Biochemist: The target is a Paenibacillus transposase family protein: MFAVNFNEGQLEQLLHIPEPWYIDQVSFNLELNQLDVYVKFRKRALFTCSDCGATHQPVKDIVDRDRTWRHLNFFEYPCYIHAELPRTDCGSCNRMMRVNVPWALDKPKHY

The starting nanobody, numbered sequentially, is: QVQLQESGGGLVQPGGSLRLSCAASGSISNILLVGWYRQAPGKQREQVATILFNFNENYADSVKGRFTISRDNAKNTVYLQMNSLKPEDTAVYYCNAKLITSSNALGESWGQGTQVTVSS

Backbone model:
Amino acid sequence: MFAVNFNEGQLEQLLHIPEPWYIDQVSFNLELNQLDVYVKFRKRALFTCSDCGATHQPVKDIVDRDRTWRHLNFFEYPCYIHAELPRTDCGSCNRMMRVNVPWALDKPKHY
Amino acid sequence: QVQLQESGGGLVQPGGSLRLSCAASGSISNILLVGWYRQAPGKQREQVATILFNFNENYADSVKGRFTISRDNAKNTVYLQMNSLKPEDTAVYYCNAKLITSSNALGESWGQGTQVTVSS
């Protein structure tokens, strides 16, 4: 069957979108010839503090902006990942820090 | 390992309709999107319509409102319904599938094409 049984987990792996992030929506814009992937994180997600490296830090708030990353190619198409970024309130260093996103740290760019 | 077979092309008068079919066989479980392309003699191949695994549909401006892409998952077939056909729609129409292979690499398959001719 055409993509009916497609596991979004495979797309998440291909695009390097690991837990606690997940794909919420995918759309394709034929005029711009681009793929847009919208990701979210799970409720009660825990992150690593981007400053000091302390693990399992809870989300304090969500940075009120729509972030877009433009470095992933999907075949011949530019691929854009869209997300709202959380900040952690780190219990170790007492700083509020935006999290680092997995898909901007290291590729795969192979699709 | 995915084979695509187009059918439904032919000769039709301006204003007429045709329905193209793209039947898929082989290892089809990981097809991410299917697209219809066309190529007229002496021109570059162009995208006409796409359908994603989540049923998101997109169309070139030149065919919006006249062409409809759809799929029948039970038959492993994607369709292109072409209405209000014009002489400028004359081309060979190709089906293309983009997929993730069993080795987690990107794969692509093309059909052999079906001729559509719009002429009085």
């Amino acid at each position: 069957m055409f993509a009916v049984n497609f596991n979004e987990g495979q797309l998440e792996q291909l695009l390097h979108i690991p837990e606690p992030w997940y794909i919420d929506q995918v759309s394709f814009n034929l005029e711009l010839n681009q793929l847009d992937v919208y990701v979210k994180f799970r409720k009660r997600a825990l992150f690593t503090c981007s400053d000091c490296g302390a693990t399992h830090q809870p989300v304090k708030d969500i940075v009120d902006r729509d972030r877009t990353w433009r470095h992933l190619n999907f075949f011949e198409y530019p691929c854009y990942i869209h997300a709202e970024l959380p900040r952690t309130d780190c219990g170790s260093c007492n700083r509020m820090m935006r999290v680092n996103v997995p898909w901007a740290l290291d590729k795969p760019k192979h699709y | 390992q995915v084979q695509l077979q187009e059918s439904g092309g032919g000769l039709v008068q301006p204003g007429g309709s045709l329905r193209l079919s793209c039947a898929a066989s082989g290892s089809i479980s990981n097809i991410l999107l299917v697209g219809w392309y066309r190529q007229a003699p002496g021109k570059q191949r162009e995208q006409v319509a796409t359908i994603l695994f989540n049923f998101n549909e997109n169309y070139a401006d030149s065919v919006k409102g006249r062409f409809t892409i759809s799929r029948d998952n039970a038959k492993n077939t994607v369709y292109l319904q072409m209405n209000s056909l014009k002489p400028e729609d004359t081309a060979v129409y190709y089906c293309n599938a983009k997929l993730i292979t069993s080795s987690n690499a990107l794969g692509e398959s093309w059909g052999q094409g079906t001729q559509v001719t719009v002429s009085s």

Structural biologist: All structures here are predicted, and the binding outcomes are computed from them, not measured.

Biochemist: Is binding better after the nanobody gets histidine in place of both Asn30 and Lys98, and threonine in place of Asn54?

Structural biologist: No, it's predicted to be worse. The mutations span all three binding loops, but neither design docks reliably, so contacts can't explain why. The starting sequence remains the current lead.

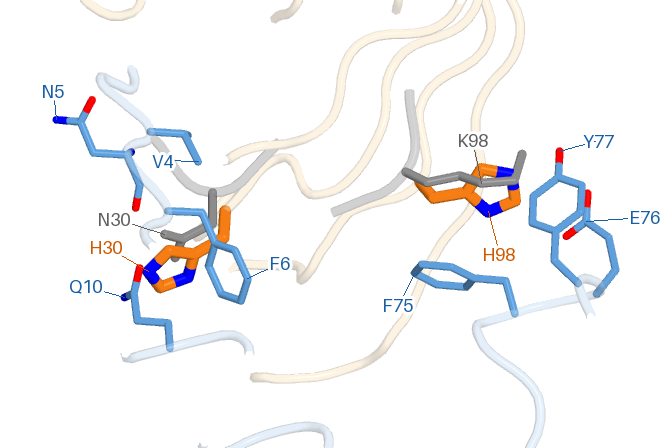
Histidines (orange) replace binder Asn30 and Lys98 (gray), with target residues including Phe6, Gln10 and Glu76 in blue. Each close-up shows one of several predicted models, with close polar atoms joined by dashes; the text goes by what most predictions agree on, which may be fewer bonds.

Biochemist: How's binding affected by threonine in place of Ser29, serine in place of Thr50 and tyrosine in place of Phe53?

Structural biologist: Very positively, in the prediction, and a credible pose emerges. In CDR2, Ser50 lies against target Phe28, while Tyr53 meets target Phe6, Glu8 and Val26, hydrogen-bonding to the glutamate. Thr29 in CDR1 has no consistent partner. No mutation can be credited alone, and all three carry forward.

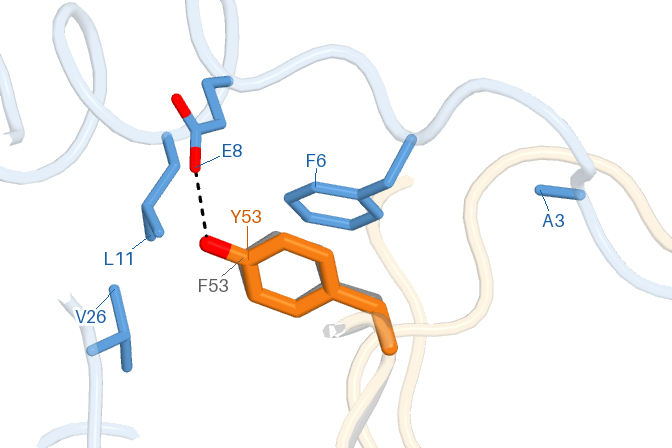
Tyrosine replaces binder Phe53, shown with target Phe6, Glu8 and Val26.

Biochemist: Would you expect phenylalanine in place of both Tyr53 and Leu99 to destabilise the complex?

Structural biologist: Yes, most likely severely. Position 53 keeps its packing but loses the hydroxyl that bonded to target Glu8, while CDR3 position 99 only grazes target Phe75 either way. Binder Asn30, Ser50 and Asp61 also lose contacts, so the hydroxyl needn't be the cause.

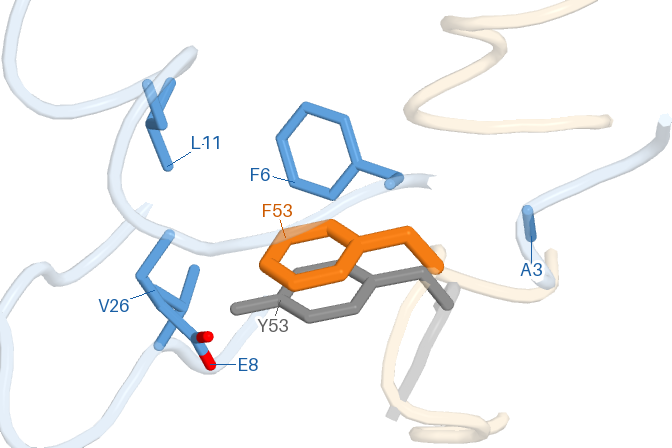
Phenylalanine replaces binder Tyr53, shown with target Phe6, Glu8 and Val26.

Biochemist: Should phenylalanine in place of Tyr53, with arginine in place of Leu106, count as a gain-of-binding variant?

Structural biologist: No, predicted binding falls sharply. Position 53 retains only target Phe6. In CDR3, Leu106 touches target Phe74 and Phe75, whereas arginine keeps just Phe75. A charge may suit that greasy patch poorly, though its effect isn't isolated.

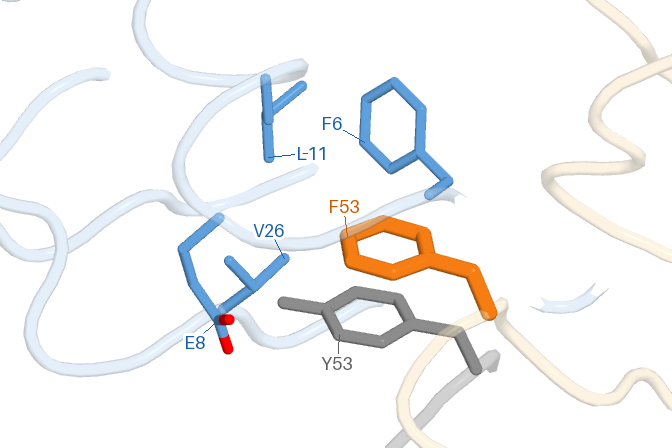
Phenylalanine replaces binder Tyr53, shown with target Phe6, Glu8, Leu11 and Val26.

Biochemist: If aspartate in place of Leu52 and tyrosine in place of Asn54 were the only differences from the current lead, would binding stay the same?

Structural biologist: No, it's expected to drop steeply, with no dependable pose. Leu52 covers the target strand from Val26 to Phe28, and Asn54 hydrogen-bonds to that valine's backbone. Added charge and bulk plausibly spoil this fit.

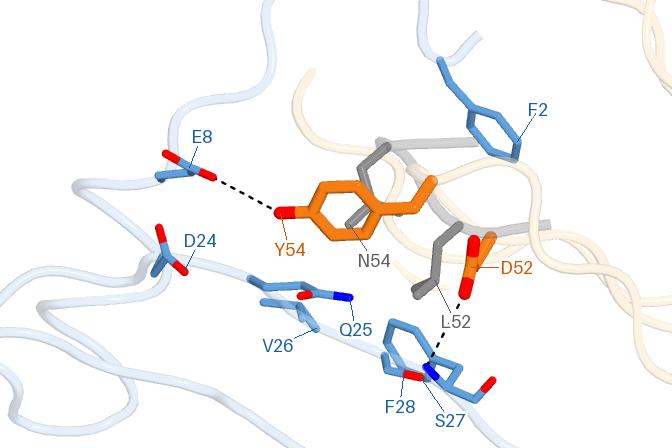
Aspartate and tyrosine replace binder Leu52 and Asn54, shown with target Val26, Ser27 and Phe28.

Biochemist: Is affinity enhanced with serine in place of Thr29, phenylalanine in place of Tyr53 and lysine in place of Asn56?

Structural biologist: No, modelled affinity is greatly diminished, and placement becomes uncertain. Asn56 in CDR2 touches target Ser27 and bonds to the backbone of target Phe28. Long, charged lysine may not reproduce that, but the other mutations could contribute.

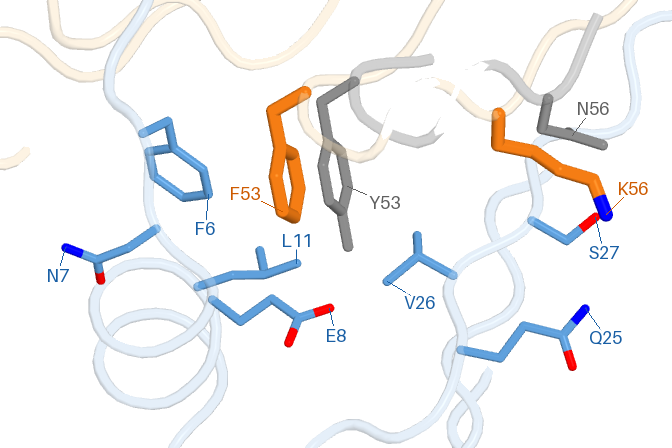
Phenylalanine and lysine replace binder Tyr53 and Asn56, shown with target Glu8, Val26 and Ser27.

Biochemist: Is binding better with valine in place of Ile28, lysine in place of Asn56 and histidine in place of Asn58, or not?

Structural biologist: Not better; it's computed to be worse. Val28 only brushes target Met1, where isoleucine packs. Lys56 shifts to target Gln25, giving up its backbone bond to target Phe28, while His58 preserves its own. Binder Asp61 also loses target Glu31, suggesting a generally looser grip.

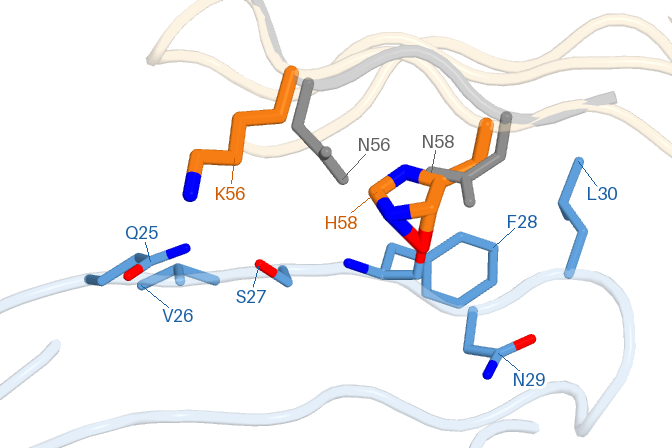
Lysine and histidine replace binder Asn56 and Asn58, shown with target Gln25 through Leu30.

Biochemist: How's binding affected by valine in place of Asn30, arginine in place of Tyr53 and tryptophan in place of Asn54?

Structural biologist: Very negatively, by prediction, leaving no trustworthy pose. Asn30 rests on target Phe6 and hydrogen-bonds to target Gln10 and the Asn7 backbone. Valine's side chain can't make those bonds, and the large CDR2 replacements may compound the damage.

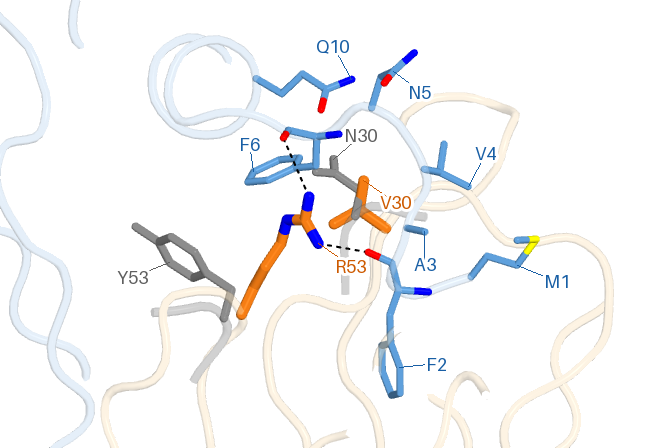
Valine and arginine replace binder Asn30 and Tyr53, shown with target Met1 through Phe6 and Gln10.

Biochemist: Would tryptophan in place of Leu32, isoleucine in place of Asn58 and valine in place of Leu106 destabilise the complex?

Structural biologist: Yes, it's likely far less stable, with no settled pose. Leu32 contacts target Phe6 and Phe74, where tryptophan might be too bulky. Isoleucine can't supply Asn58's side-chain hydrogen bond, and valine has less reach toward target Phe74 and Phe75.

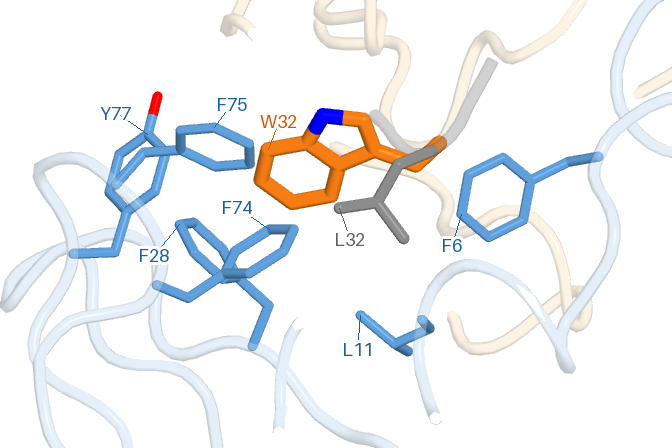
Tryptophan replaces binder Leu32, shown with target Phe6, Leu11, Phe74 and Phe75.

Biochemist: Do aspartate in place of Asn30 and glycine in place of Lys98 make a gain-of-binding variant?

Structural biologist: No, a large loss is predicted. Asp30 still bonds to target Gln10. But Lys98 in CDR3 lies along target Phe75 and Tyr77 and forms a salt bridge with Glu76, whereas glycine merely skims target Phe74. That probably contributes, despite new contacts from binder Gln47 and Asn96.

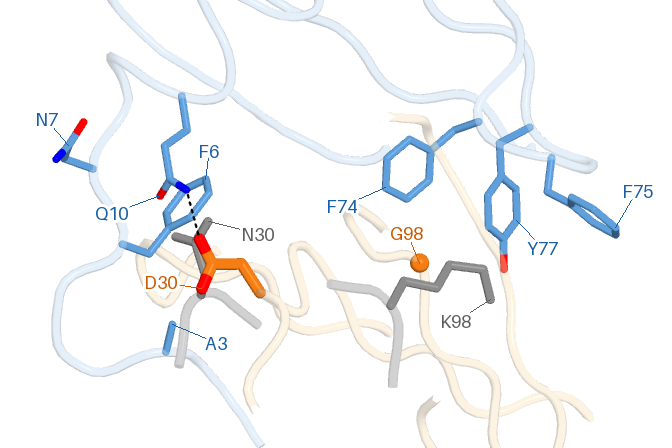
Aspartate and glycine replace binder Asn30 and Lys98, shown with target Gln10, Phe75 and Tyr77.

Biochemist: With only phenylalanine in place of both Leu32 and Tyr53, would binding remain the same?

Structural biologist: No, it's predicted to increase. Phe32 in CDR1 keeps target Phe6 and Phe74 and adds Leu11, Leu35 and Phe75. Phe53 loses the bond to target Glu8 but also reaches Leu11. Fuller hydrophobic packing seems to outweigh lost hydrogen bonds, including binder Tyr37's to target Tyr77. Both mutations join the current lead.

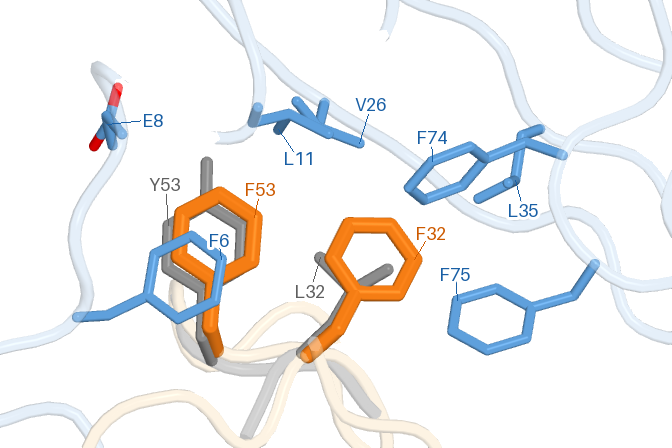
Phenylalanines replace binder Leu32 and Tyr53, shown with target Phe6, Leu11, Leu35 and Phe75.

Biochemist: Does valine in place of Thr101 enhance affinity over that lead?

Structural biologist: No, computed affinity is diminished. Thr101 in CDR3 bonds through its backbone to target Gln10, while valine makes no lasting contact, and binder Phe32 and Leu33 lose some packing. Since valine has the same backbone, I'd infer that the loop shifts.

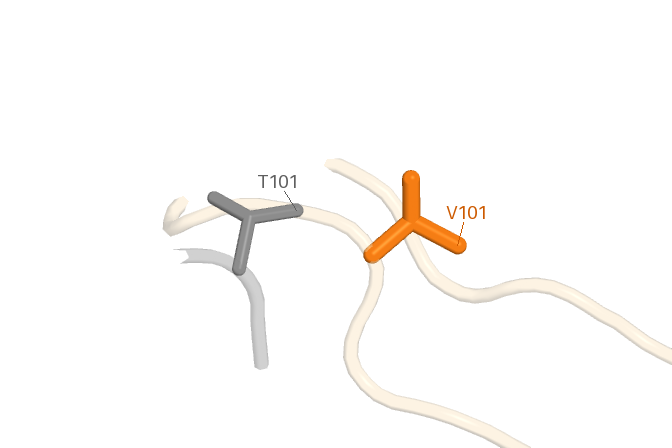
Valine replaces binder Thr101, with no target residue close enough to draw.

Biochemist: Is binding better with lysine in place of Asn30, tyrosine in place of Asn54 and asparagine in place of Ile100?

Structural biologist: No, it's modelled as far worse, without convincing docking. Ile100 in CDR3 nestles among target Phe6, Gln10, Leu14 and Phe74, a mostly oily site that probably disfavors asparagine. The hydrogen bonds from binder Asn30 and Asn54 are also at risk.

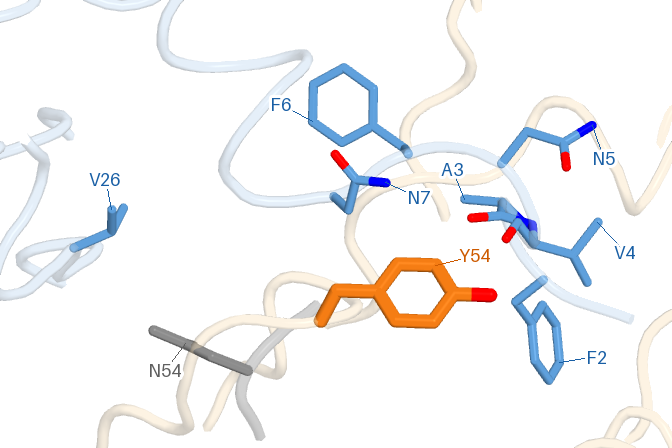
Tyrosine replaces binder Asn54, shown with target Phe2 through Asn7 and Val26.

Biochemist: How's binding affected by serine in place of Asn58?

Structural biologist: Positively, the prediction says. This CDR2 position still touches target Phe28 and Leu30, but its hydrogen bond moves from the former's backbone to the latter's. Binder Ile28 also gains a backbone bond with target Met1. The shorter side chain may allow better seating, and it's carried forward.

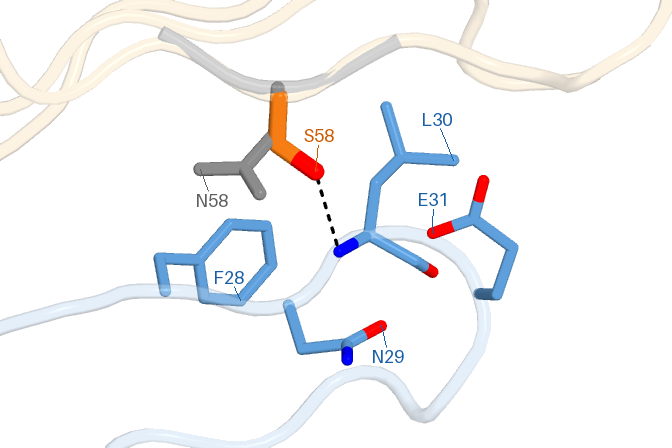
Serine replaces binder Asn58, shown with target Phe28 through Glu31.

Biochemist: Would you expect glycine in place of Thr101 to destabilise the complex?

Structural biologist: No, stability likely stays about the same. Unlike valine, glycine preserves the backbone bond to target Gln10, although binder Ile28's new bond disappears. Backbone placement apparently matters more here than having a side chain. The current lead keeps threonine.

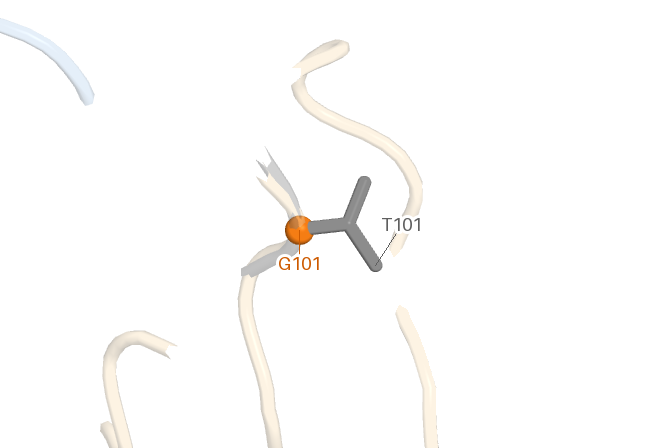
Glycine replaces binder Thr101, with no target residue near enough to show.

Biochemist: Is proline in place of Ile31, with serine in place of Phe53, a gain-of-binding variant?

Structural biologist: No, it loses heavily in predicted binding. Position 31 still touches target Phe2. Ser53 bonds to target Phe6's backbone but gives up the ring's contacts with Glu8, Leu11 and Val26. Binder Phe55 takes over some, seemingly too few, and proline might also distort CDR1.

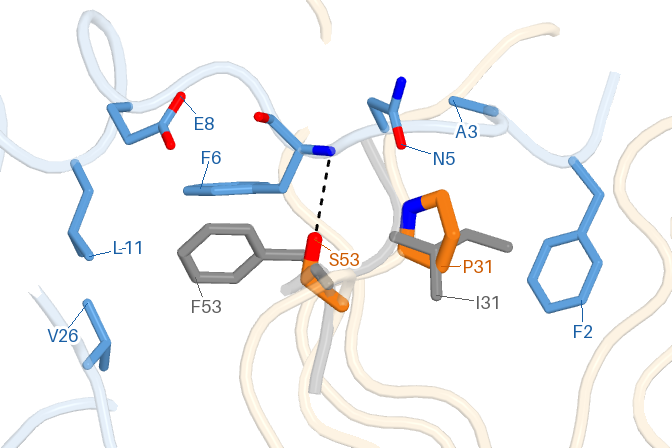
Proline and serine replace binder Ile31 and Phe53, shown with target Phe2, Phe6, Leu11 and Val26.

Biochemist: Which design comes out best overall?

Structural biologist: The lead from the Ser58 step, predicted to bind far better than the start. It carries Thr29, Phe32, Ser50 and Ser58, with Phe53 restored: QVQLQESGGGLVQPGGSLRLSCAASGSITNIFLVGWYRQAPGKQREQVASILFNFNESYADSVKGRFTISRDNAKNTVYLQMNSLKPEDTAVYYCNAKLITSSNALGESWGQGTQVTVSS

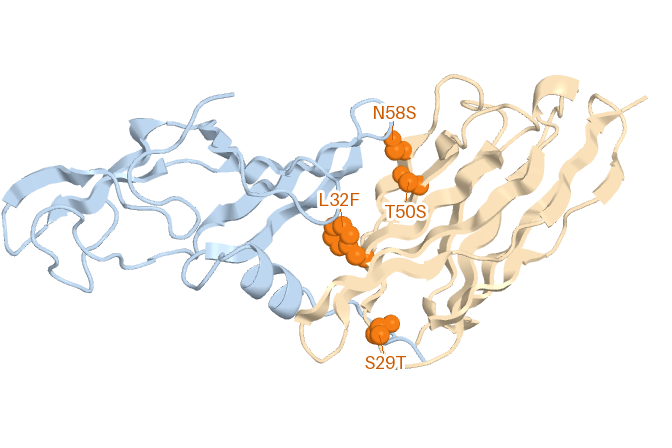
The final complex, with the target pale blue, the binder pale orange and side chains differing from the start as orange spheres.

Biochemist: So what does this target want from a binder?

Structural biologist: The predictions favor phenylalanines at binder positions 32 and 53, with Ile100 and Leu106, covering the target's hydrophobic surface around Phe6, Leu11, Phe74 and Phe75. Along target Val26 to Leu30, they favor binder Leu52 for packing and compact, polar Asn54, Asn56 and Ser58 for bonding to the backbone. Binder Lys98 pairs with target Glu76, while Asn30 and the backbone at 101 hold target Gln10.

They disfavor valine at 101. Charged or polar replacements at the hydrophobic positions 52, 100 and 106, serine or arginine at 53, bulky rings at 54, lysine at 56 and removing Lys98 also look unfavorable, though those warnings rest on combined mutations.